Substitutions in an antibody Fv against a PemK/MazF toxin

An arginine projects from a strand of the target into the antibody's heavy-chain loops, on a site that mixes charged side chains with leucines, a proline and a tryptophan. The target is a PemK/MazF family toxin from a type II toxin-antitoxin system of Bacillales. Every structure and binding outcome here is computed, not measured.

Target sequence: MISKVKQGDVWLADVVFKGTRQTKQRPVIIVGNELALDVDVIIAPVTSQQPRNKFDVVLEYWEEAGLLKPSTARTSKIISIHGSELKRHLGVLHNHDLERVLHMCRNLF

Starting Fv: VH: QVQLQQWGAGLLKPSETLSLTCAVYGGDIIHYYWSWIRQPPGKGLEWIGEILNEGPLSYNPSLKSRVTMSVDTSKNQFSLKVSSVTAADTAVYFCARRIEGKYDRDVWGKGTTVTVSS VL: QSVLTQPPSASGTPGQRVSISCSGSSSNIGRSGVWWYQQLPGTAPKLLIFFSSKRPSGVPDRFSGSKSGTSASLAISGLRSEDEADYYCAAHDPSLNALVFGTGTKVTVL

A model of the two together, with the target as the first chain:
Amino acid sequence: MISKVKQGDVWLADVVFKGTRQTKQRPVIIVGNELALDVDVIIAPVTSQQPRNKFDVVLEYWEEAGLLKPSTARTSKIISIHGSELKRHLGVLHNHDLERVLHMCRNLF
Amino acid sequence: QVQLQQWGAGLLKPSETLSLTCAVYGGDIIHYYWSWIRQPPGKGLEWIGEILNEGPLSYNPSLKSRVTMSVDTSKNQFSLKVSSVTAADTAVYFCARRIEGKYDRDVWGKGTTVTVSS
Amino acid sequence: QSVLTQPPSASGTPGQRVSISCSGSSSNIGRSGVWWYQQLPGTAPKLLIFFSSKRPSGVPDRFSGSKSGTSASLAISGLRSEDEADYYCAAHDPSLNALVFGTGTKVTVL
């Protein structure tokens, strides 16, 4: 049951990224709408690297979100992962940052 | 409650490799960042680096060429190596899990004194 | 190599307010919250303040922090003899992908 996972939540997750087939741990933001959630969730990965393009969102309130260090959401890298890959709930994204992240996700299309 | 116990060789000669281990009790090691910080005698704190198992890894830029950190999930331990030590590496070395998420607490080991002979 | 600058010492008598400054730059304090640690002699550091002004559970409210621009301040009100310790600020520096500590301040209770 996925009802306890909400849009804007920040989790530590195991993510299989691109064509590497390697699983890596990183923070993720739940960007998927709760009404669209299934056993899989739609996430945007978080990195401590500087932004690389206009779709990368520098998080202003990263500490309040439960992140250890200054962080950037890579909205162009949204993916679907199985809910079991969410390992540890870190916190909830501040609404200001969530609005910016969702805005960029929409602008991908 | 999470507790950290640390150990390693305390007396080294110049050019040797410093090797320290930190064991994690009362919690898992996989889903947290783990840090190393050092403090030379009579001086301030210096961050060495931090590691998330199968995740991001960062090192203090001034030490990066000589420092290796790793996690041993089977033993619930993480470790620090500093190669080519000199007297400047003499310090108390702390392992730590620094606060992350609203439910976590800052947890530090008691420190390991490392002396590099001149 | 980056370091945050603190006064080397500060002092007060019991009951007084003592403030410790922490000076950084636009690449660290200007972009990061500030952490404050207390270190009693012979012990590991203990977190007092995170995100510039927040206190972990169990830290007395006579410890307070603030940040403005590229500088931060820790204040200890109602100074007690048990507050005699070294105090360090810290901030992330995203340009270095590193945590940087302050130079440390020794607080003496007279």

Numbering runs sequentially along each chain. Antibody residues are marked heavy or light, and the working design is the best one so far.

The first round makes heavy E100->D, and the variant is predicted to gain affinity for the target. In CDR-H3, the glutamate forms a salt bridge with target R88 and lies against target L68 and L90. Aspartate, one methylene shorter, keeps the bridge and the L68 contact but gives up L90. It may hold the same charge pair with less flexibility to lose on binding. Heavy D100 enters the working design.

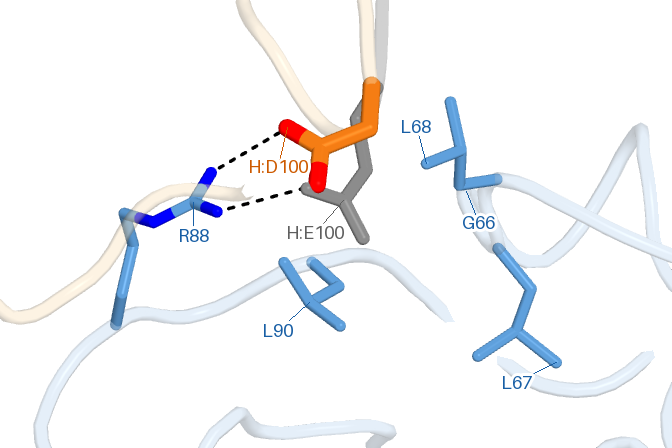
Heavy E100->D beside target L68, R88 and L90, with the old side chain gray, the new one orange and target residues blue. Each close-up shows one of several predicted models, with close polar atoms joined by dashes; the text follows the consensus of the predictions, so the two can differ.

Introduce heavy L52->Y, P56->H and D100->I with light G33->N, and what you get is a steep decline in predicted binding. The variant cannot be placed reliably, so only the old contacts guide us. Isoleucine cannot replace the bridge to target R88, and tyrosine may crowd target L12 and Q25, where the leucine fits. The proline only grazes target Q25, while the glycine makes a backbone hydrogen bond to target E63. None is kept.

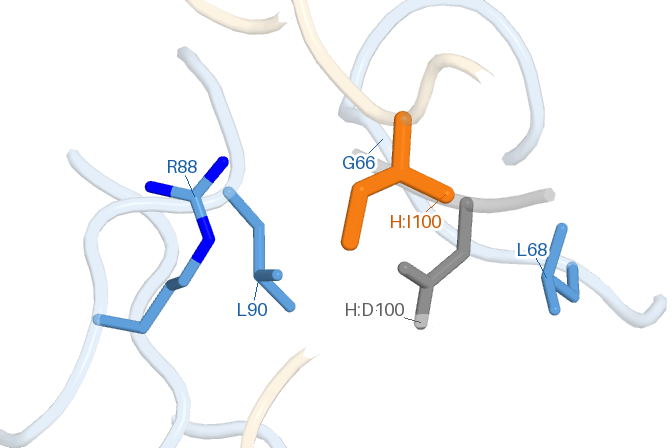
Heavy D100->I among target G66, L68, R88 and L90.

Bearing heavy S58->D and light P94->Y, the antibody is predicted to bind more strongly. In CDR-H2, a hydrogen bond to target K69 becomes a salt bridge with added packing, although heavy E50 loses its own bridge to that lysine. In CDR-L3, tyrosine retains the proline's contact with target P70 and adds a hydrogen bond to target W62. Either could account for the gain, which survives some lost contact with target L68. Both are carried forward.

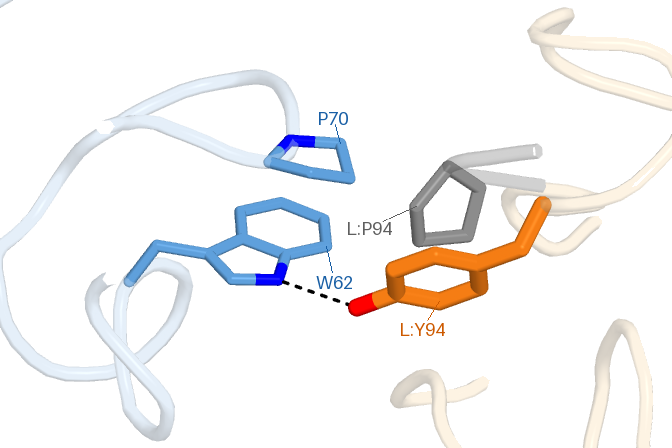
Light P94->Y at target W62 and P70, with the old binder laid onto the new pose.

The next mutant combines heavy G55->T and G101->M with light S32->N and H92->L; modelled binding is greatly diminished. No trustworthy pose emerges. Leucine removes a ring that rests on target W62 and P70, and replacing glycines near target Q25 and G66 could strain their loops. The causes cannot be separated, and the working design stands.

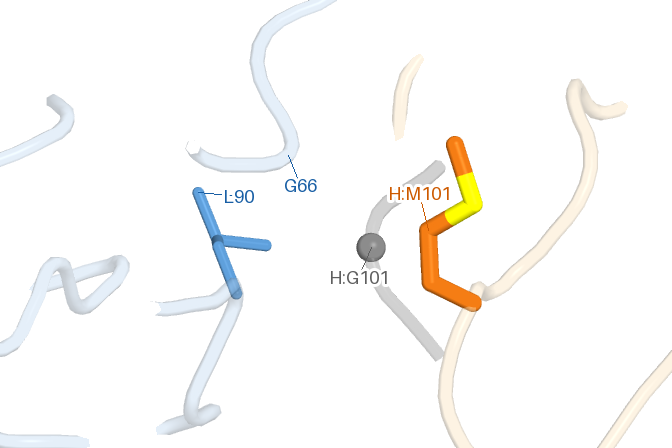
Heavy G101->M near target G66 and L90, laid onto the earlier design's pose.

Relative to the working design, heavy H31->R with D100->I makes the predicted interaction much weaker. The CDR-H1 histidine hydrogen-bonds to target Q25 and lies against target K87. The variant's placement is uncertain, but adding a positive charge beside target K87 while removing the acid at target R88 plausibly suits this basic patch poorly.

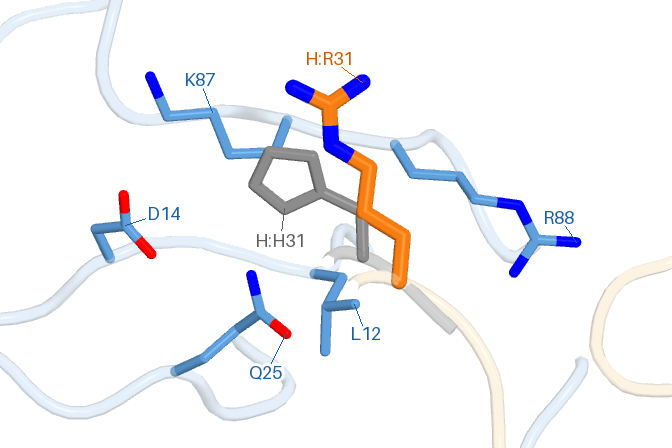
Heavy H31->R near target Q25, K87 and R88.

The variant with heavy G55->E and light F51->L is expected to lose affinity. The glutamate gains a salt bridge to target K24, yet neighbouring heavy N53 and E54 lose their backbone hydrogen bonds to target Q25. In CDR-L2, leucine touches target E63, where phenylalanine also covers E64. The new charge pair apparently does not repay these losses, and both substitutions are dropped.

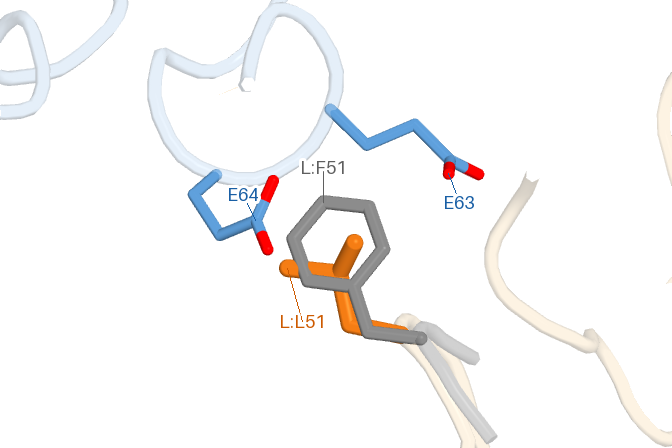
Light F51->L against target E63 and E64.

Put in heavy I30->H, Y32->Q and L52->W with light R31->Q, and the result is a large fall in computed binding. There is no dependable pose to inspect. Heavy I30 and light R31 have little or no target contact to lose, so suspicion falls on removing the ring against target R88 and forcing tryptophan in beside target L12 and Q25.

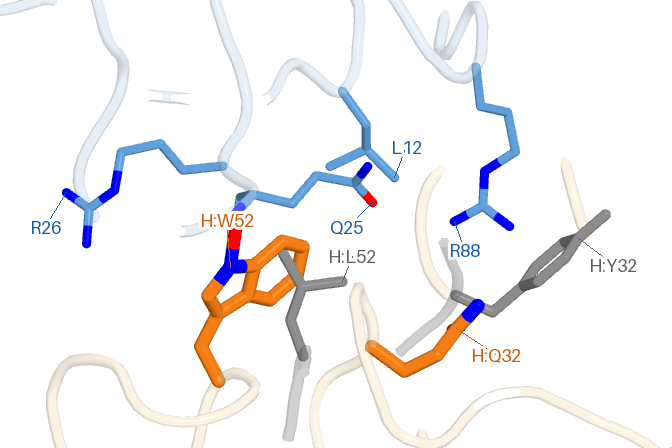
Heavy L52->W and Y32->Q with target L12, Q25 and R88.

Carrying heavy D100->S and light R31->H, the antibody is predicted to bind far less strongly. Its position on the target becomes uncertain. Since light R31 has no lasting contact, the likelier cause is the serine, which is small and polar but has no charge to offer target R88.

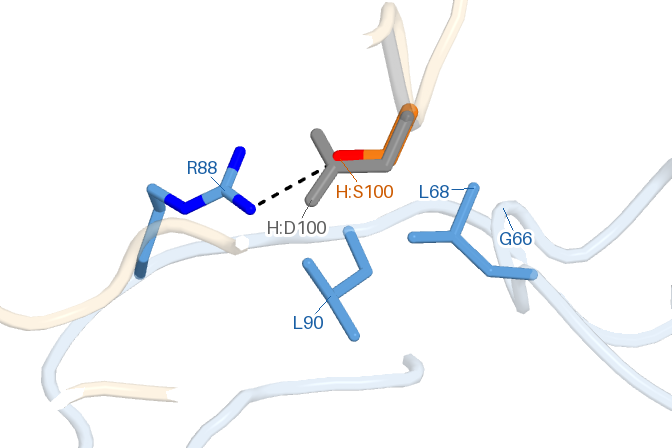
Heavy D100->S near target L68 and R88.

Next come heavy Y33->Q, D58->S and G101->V with light F51->M; predicted binding is sharply diminished. These take away the aromatic rings lying on target L12 and L68 and on target E63 and E64, along with the acid paired with target K69. Without a reliable pose, the loss cannot be apportioned.

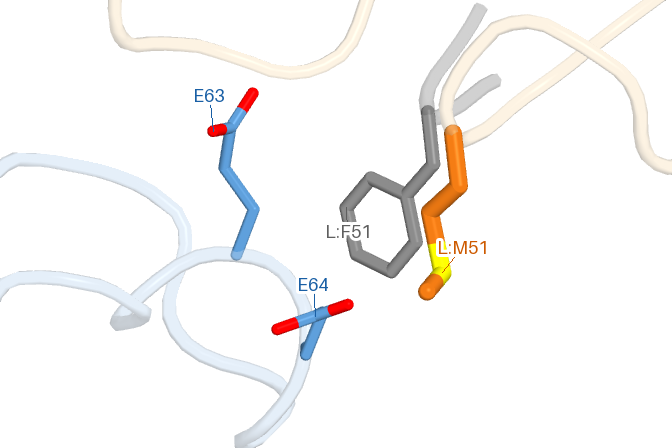
Light F51->M at target E63 and E64, laid onto the earlier design's pose.

Compared with the working design, heavy H31->N with light F51->L makes the modelled interaction neither appreciably stronger nor weaker. Asparagine reproduces the histidine's hydrogen bond to target Q25, its packing against K87 and its backbone bond to R88. Leucine this time reaches both target E63 and E64, hinting that heavy G55->E was the trouble in their shared round. The pair is not adopted.

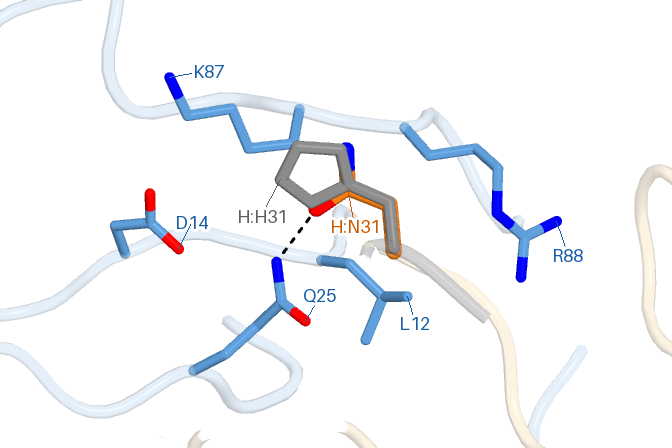
Heavy H31->N beside target Q25, K87 and R88.

The heavy H31->D and D100->F variant is predicted to lose a great deal of affinity, and it finds no convincing pose. Phenylalanine could in principle pack against target L68, but it cannot form the salt bridge to R88. An acid at heavy 31, though close to target K87 and R88, does not rescue the combination.

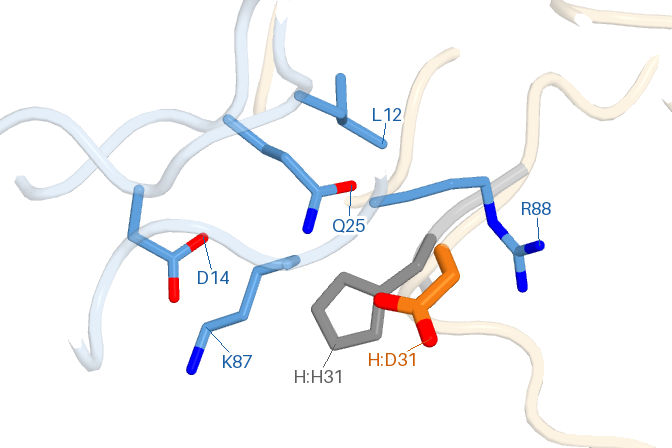
Heavy H31->D near target D14, Q25, K87 and R88.

Introduce heavy I30->R and H31->N with light S32->A and H92->W, and you get an improvement in predicted binding. The CDR-L3 tryptophan spans target W62, K69 and P70, whereas the histidine covers only W62 and P70. Asparagine again keeps the hydrogen bond to target Q25, the arginine makes no persistent contact, and the alanine just brushes target E63. The broader ring is the most plausible contributor, though no variant isolates it. All four join the working design.

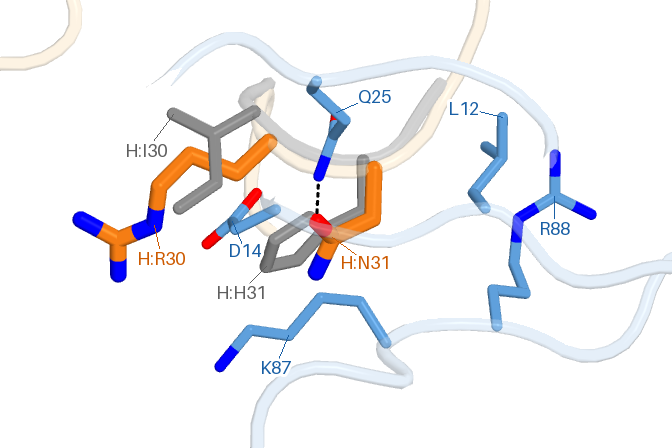
Heavy H31->N and I30->R with target Q25, K87 and R88.

The following mutant pairs heavy D104->N with light Y94->S; computed binding is diminished. Serine loses the tyrosine's hydrogen bond to target W62 and scarcely reaches P70, while heavy 104 makes little contact in either form. That points to the tyrosine, although heavy-chain contacts with target L12, S48 and H89 also disappear. Neither is kept.

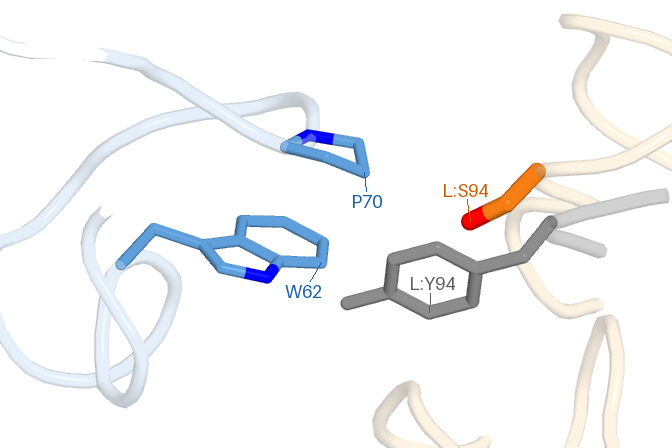
Light Y94->S beside target W62 and P70.

Against the working design, heavy D106->S alone makes the predicted interaction much weaker. Neither side chain has a stable contact with the target. Heavy K102 stops packing against target H89, and heavy D100 gains a backbone bond to target R88. The contacts do not explain so large a loss; the aspartate may support the shape of CDR-H3.

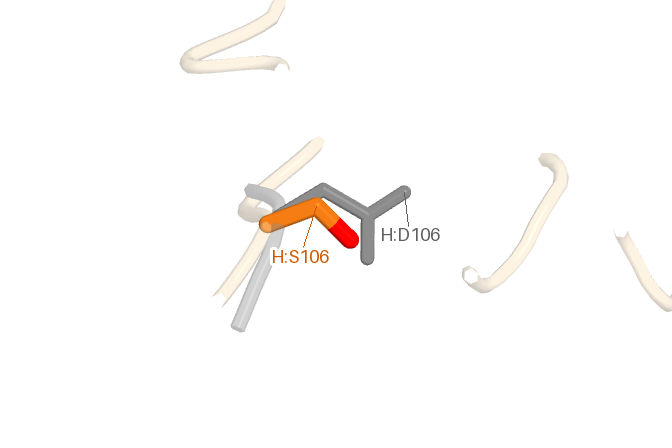
Heavy D106->S, with no target residue close enough to draw.

The heavy G101->V variant is expected to lose much of its affinity. Glycine only skims target G66 and L90, and valine packs against G66, while heavy Y33 loses touch with target L12. A branched side chain probably disturbs the loop's backbone or its close approach, at a cost greater than the added packing is worth.

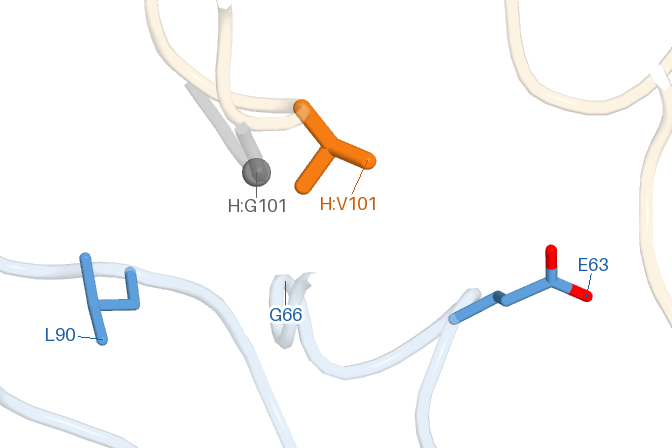
Heavy G101->V near target E63, G66 and L90.

Make heavy L52->Y by itself, and the result is a severe decline in modelled binding. Leucine nestles against target L12 and Q25, and with tyrosine there is no credible pose. Both earlier variants with an aromatic residue here fare similarly, which suggests too little room for a large ring.

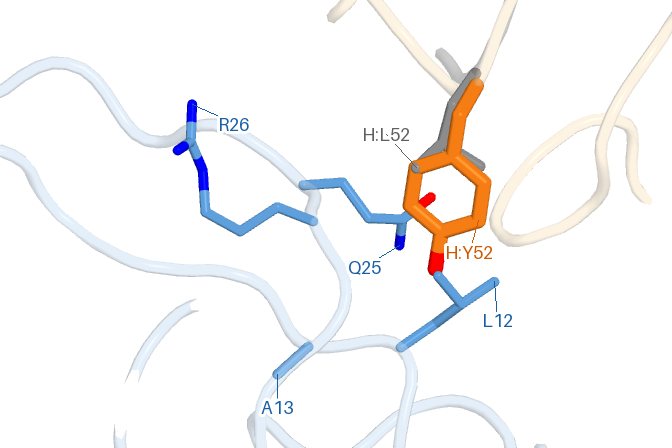
Heavy L52->Y near target L12 and Q25, laid onto the earlier design's pose.

With heavy Y32->K, the antibody is predicted to bind much less strongly. Tyrosine lies against target R88, whereas lysine hardly meets it, and heavy D58 loses a hydrogen bond to target S48. An aromatic ring is a natural partner for arginine, while another cation is likely to be repelled.

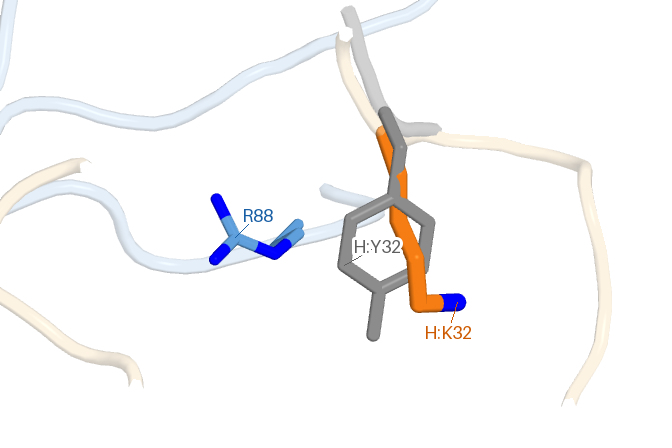
Heavy Y32->K beside target R88.

Another round combines heavy E54->I and D100->K; predicted binding is greatly diminished. Isoleucine preserves the backbone hydrogen bond with target Q25 and adds packing against T23 and Q25. Lysine touches target L67 and L68 and bonds to the L67 backbone, but the bridge to R88 is gone, as are contacts elsewhere with target L12, S48 and H89. Charge reversal at heavy 100 is the likelier cause.

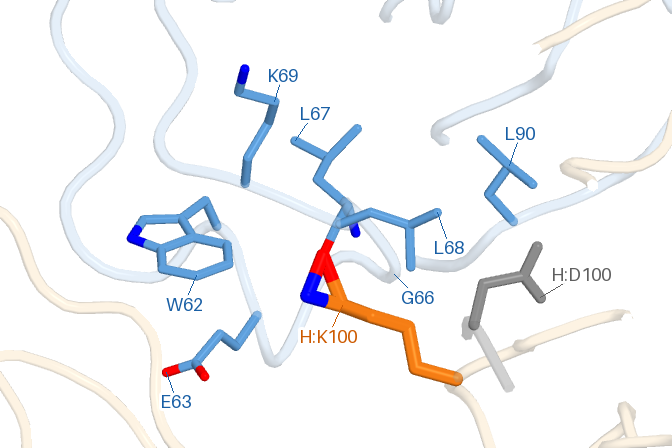
Heavy D100->K among target G66, L67, L68 and L90.

The best design carries heavy I30->R, H31->N, S58->D and E100->D with light S32->A, H92->W and P94->Y. It is predicted to bind far better than the start, with moderate confidence in the modelled interface.

Final Fv: VH: QVQLQQWGAGLLKPSETLSLTCAVYGGDIRNYYWSWIRQPPGKGLEWIGEILNEGPLDYNPSLKSRVTMSVDTSKNQFSLKVSSVTAADTAVYFCARRIDGKYDRDVWGKGTTVTVSS VL: QSVLTQPPSASGTPGQRVSISCSGSSSNIGRAGVWWYQQLPGTAPKLLIFFSSKRPSGVPDRFSGSKSGTSASLAISGLRSEDEADYYCAAWDYSLNALVFGTGTKVTVL

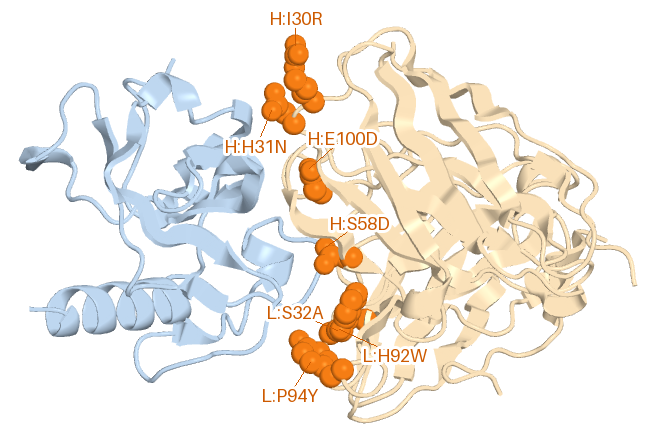
The final complex, with the target pale blue, the binder pale orange and side chains that differ from the start as orange spheres.

The predictions favor meeting target R88 with an acid at heavy 100, aspartate over glutamate, and a tyrosine ring at heavy 32. Every variant lacking that acid does far worse, though each also carries other substitutions. Around target Q25 they favor leucine at heavy 52, a hydrogen-bonding asparagine or histidine at heavy 31, and backbone pairing through heavy 54. Heavy Y33 covers target L12 and L68, heavy K102 reaches target H89 and L90, and light F51 rests on target E63 and E64.

On the patch formed by target W62, K69 and P70, they favor large aromatics at light 92 and 94 and an aspartate at heavy 58, although these gains all come in combinations. They argue against a bulky ring at heavy 52, lysine at heavy 32, and replacing heavy G101 or D106, which seem to matter despite little or no contact. An added contact helps only if the rest of the interface can accommodate it.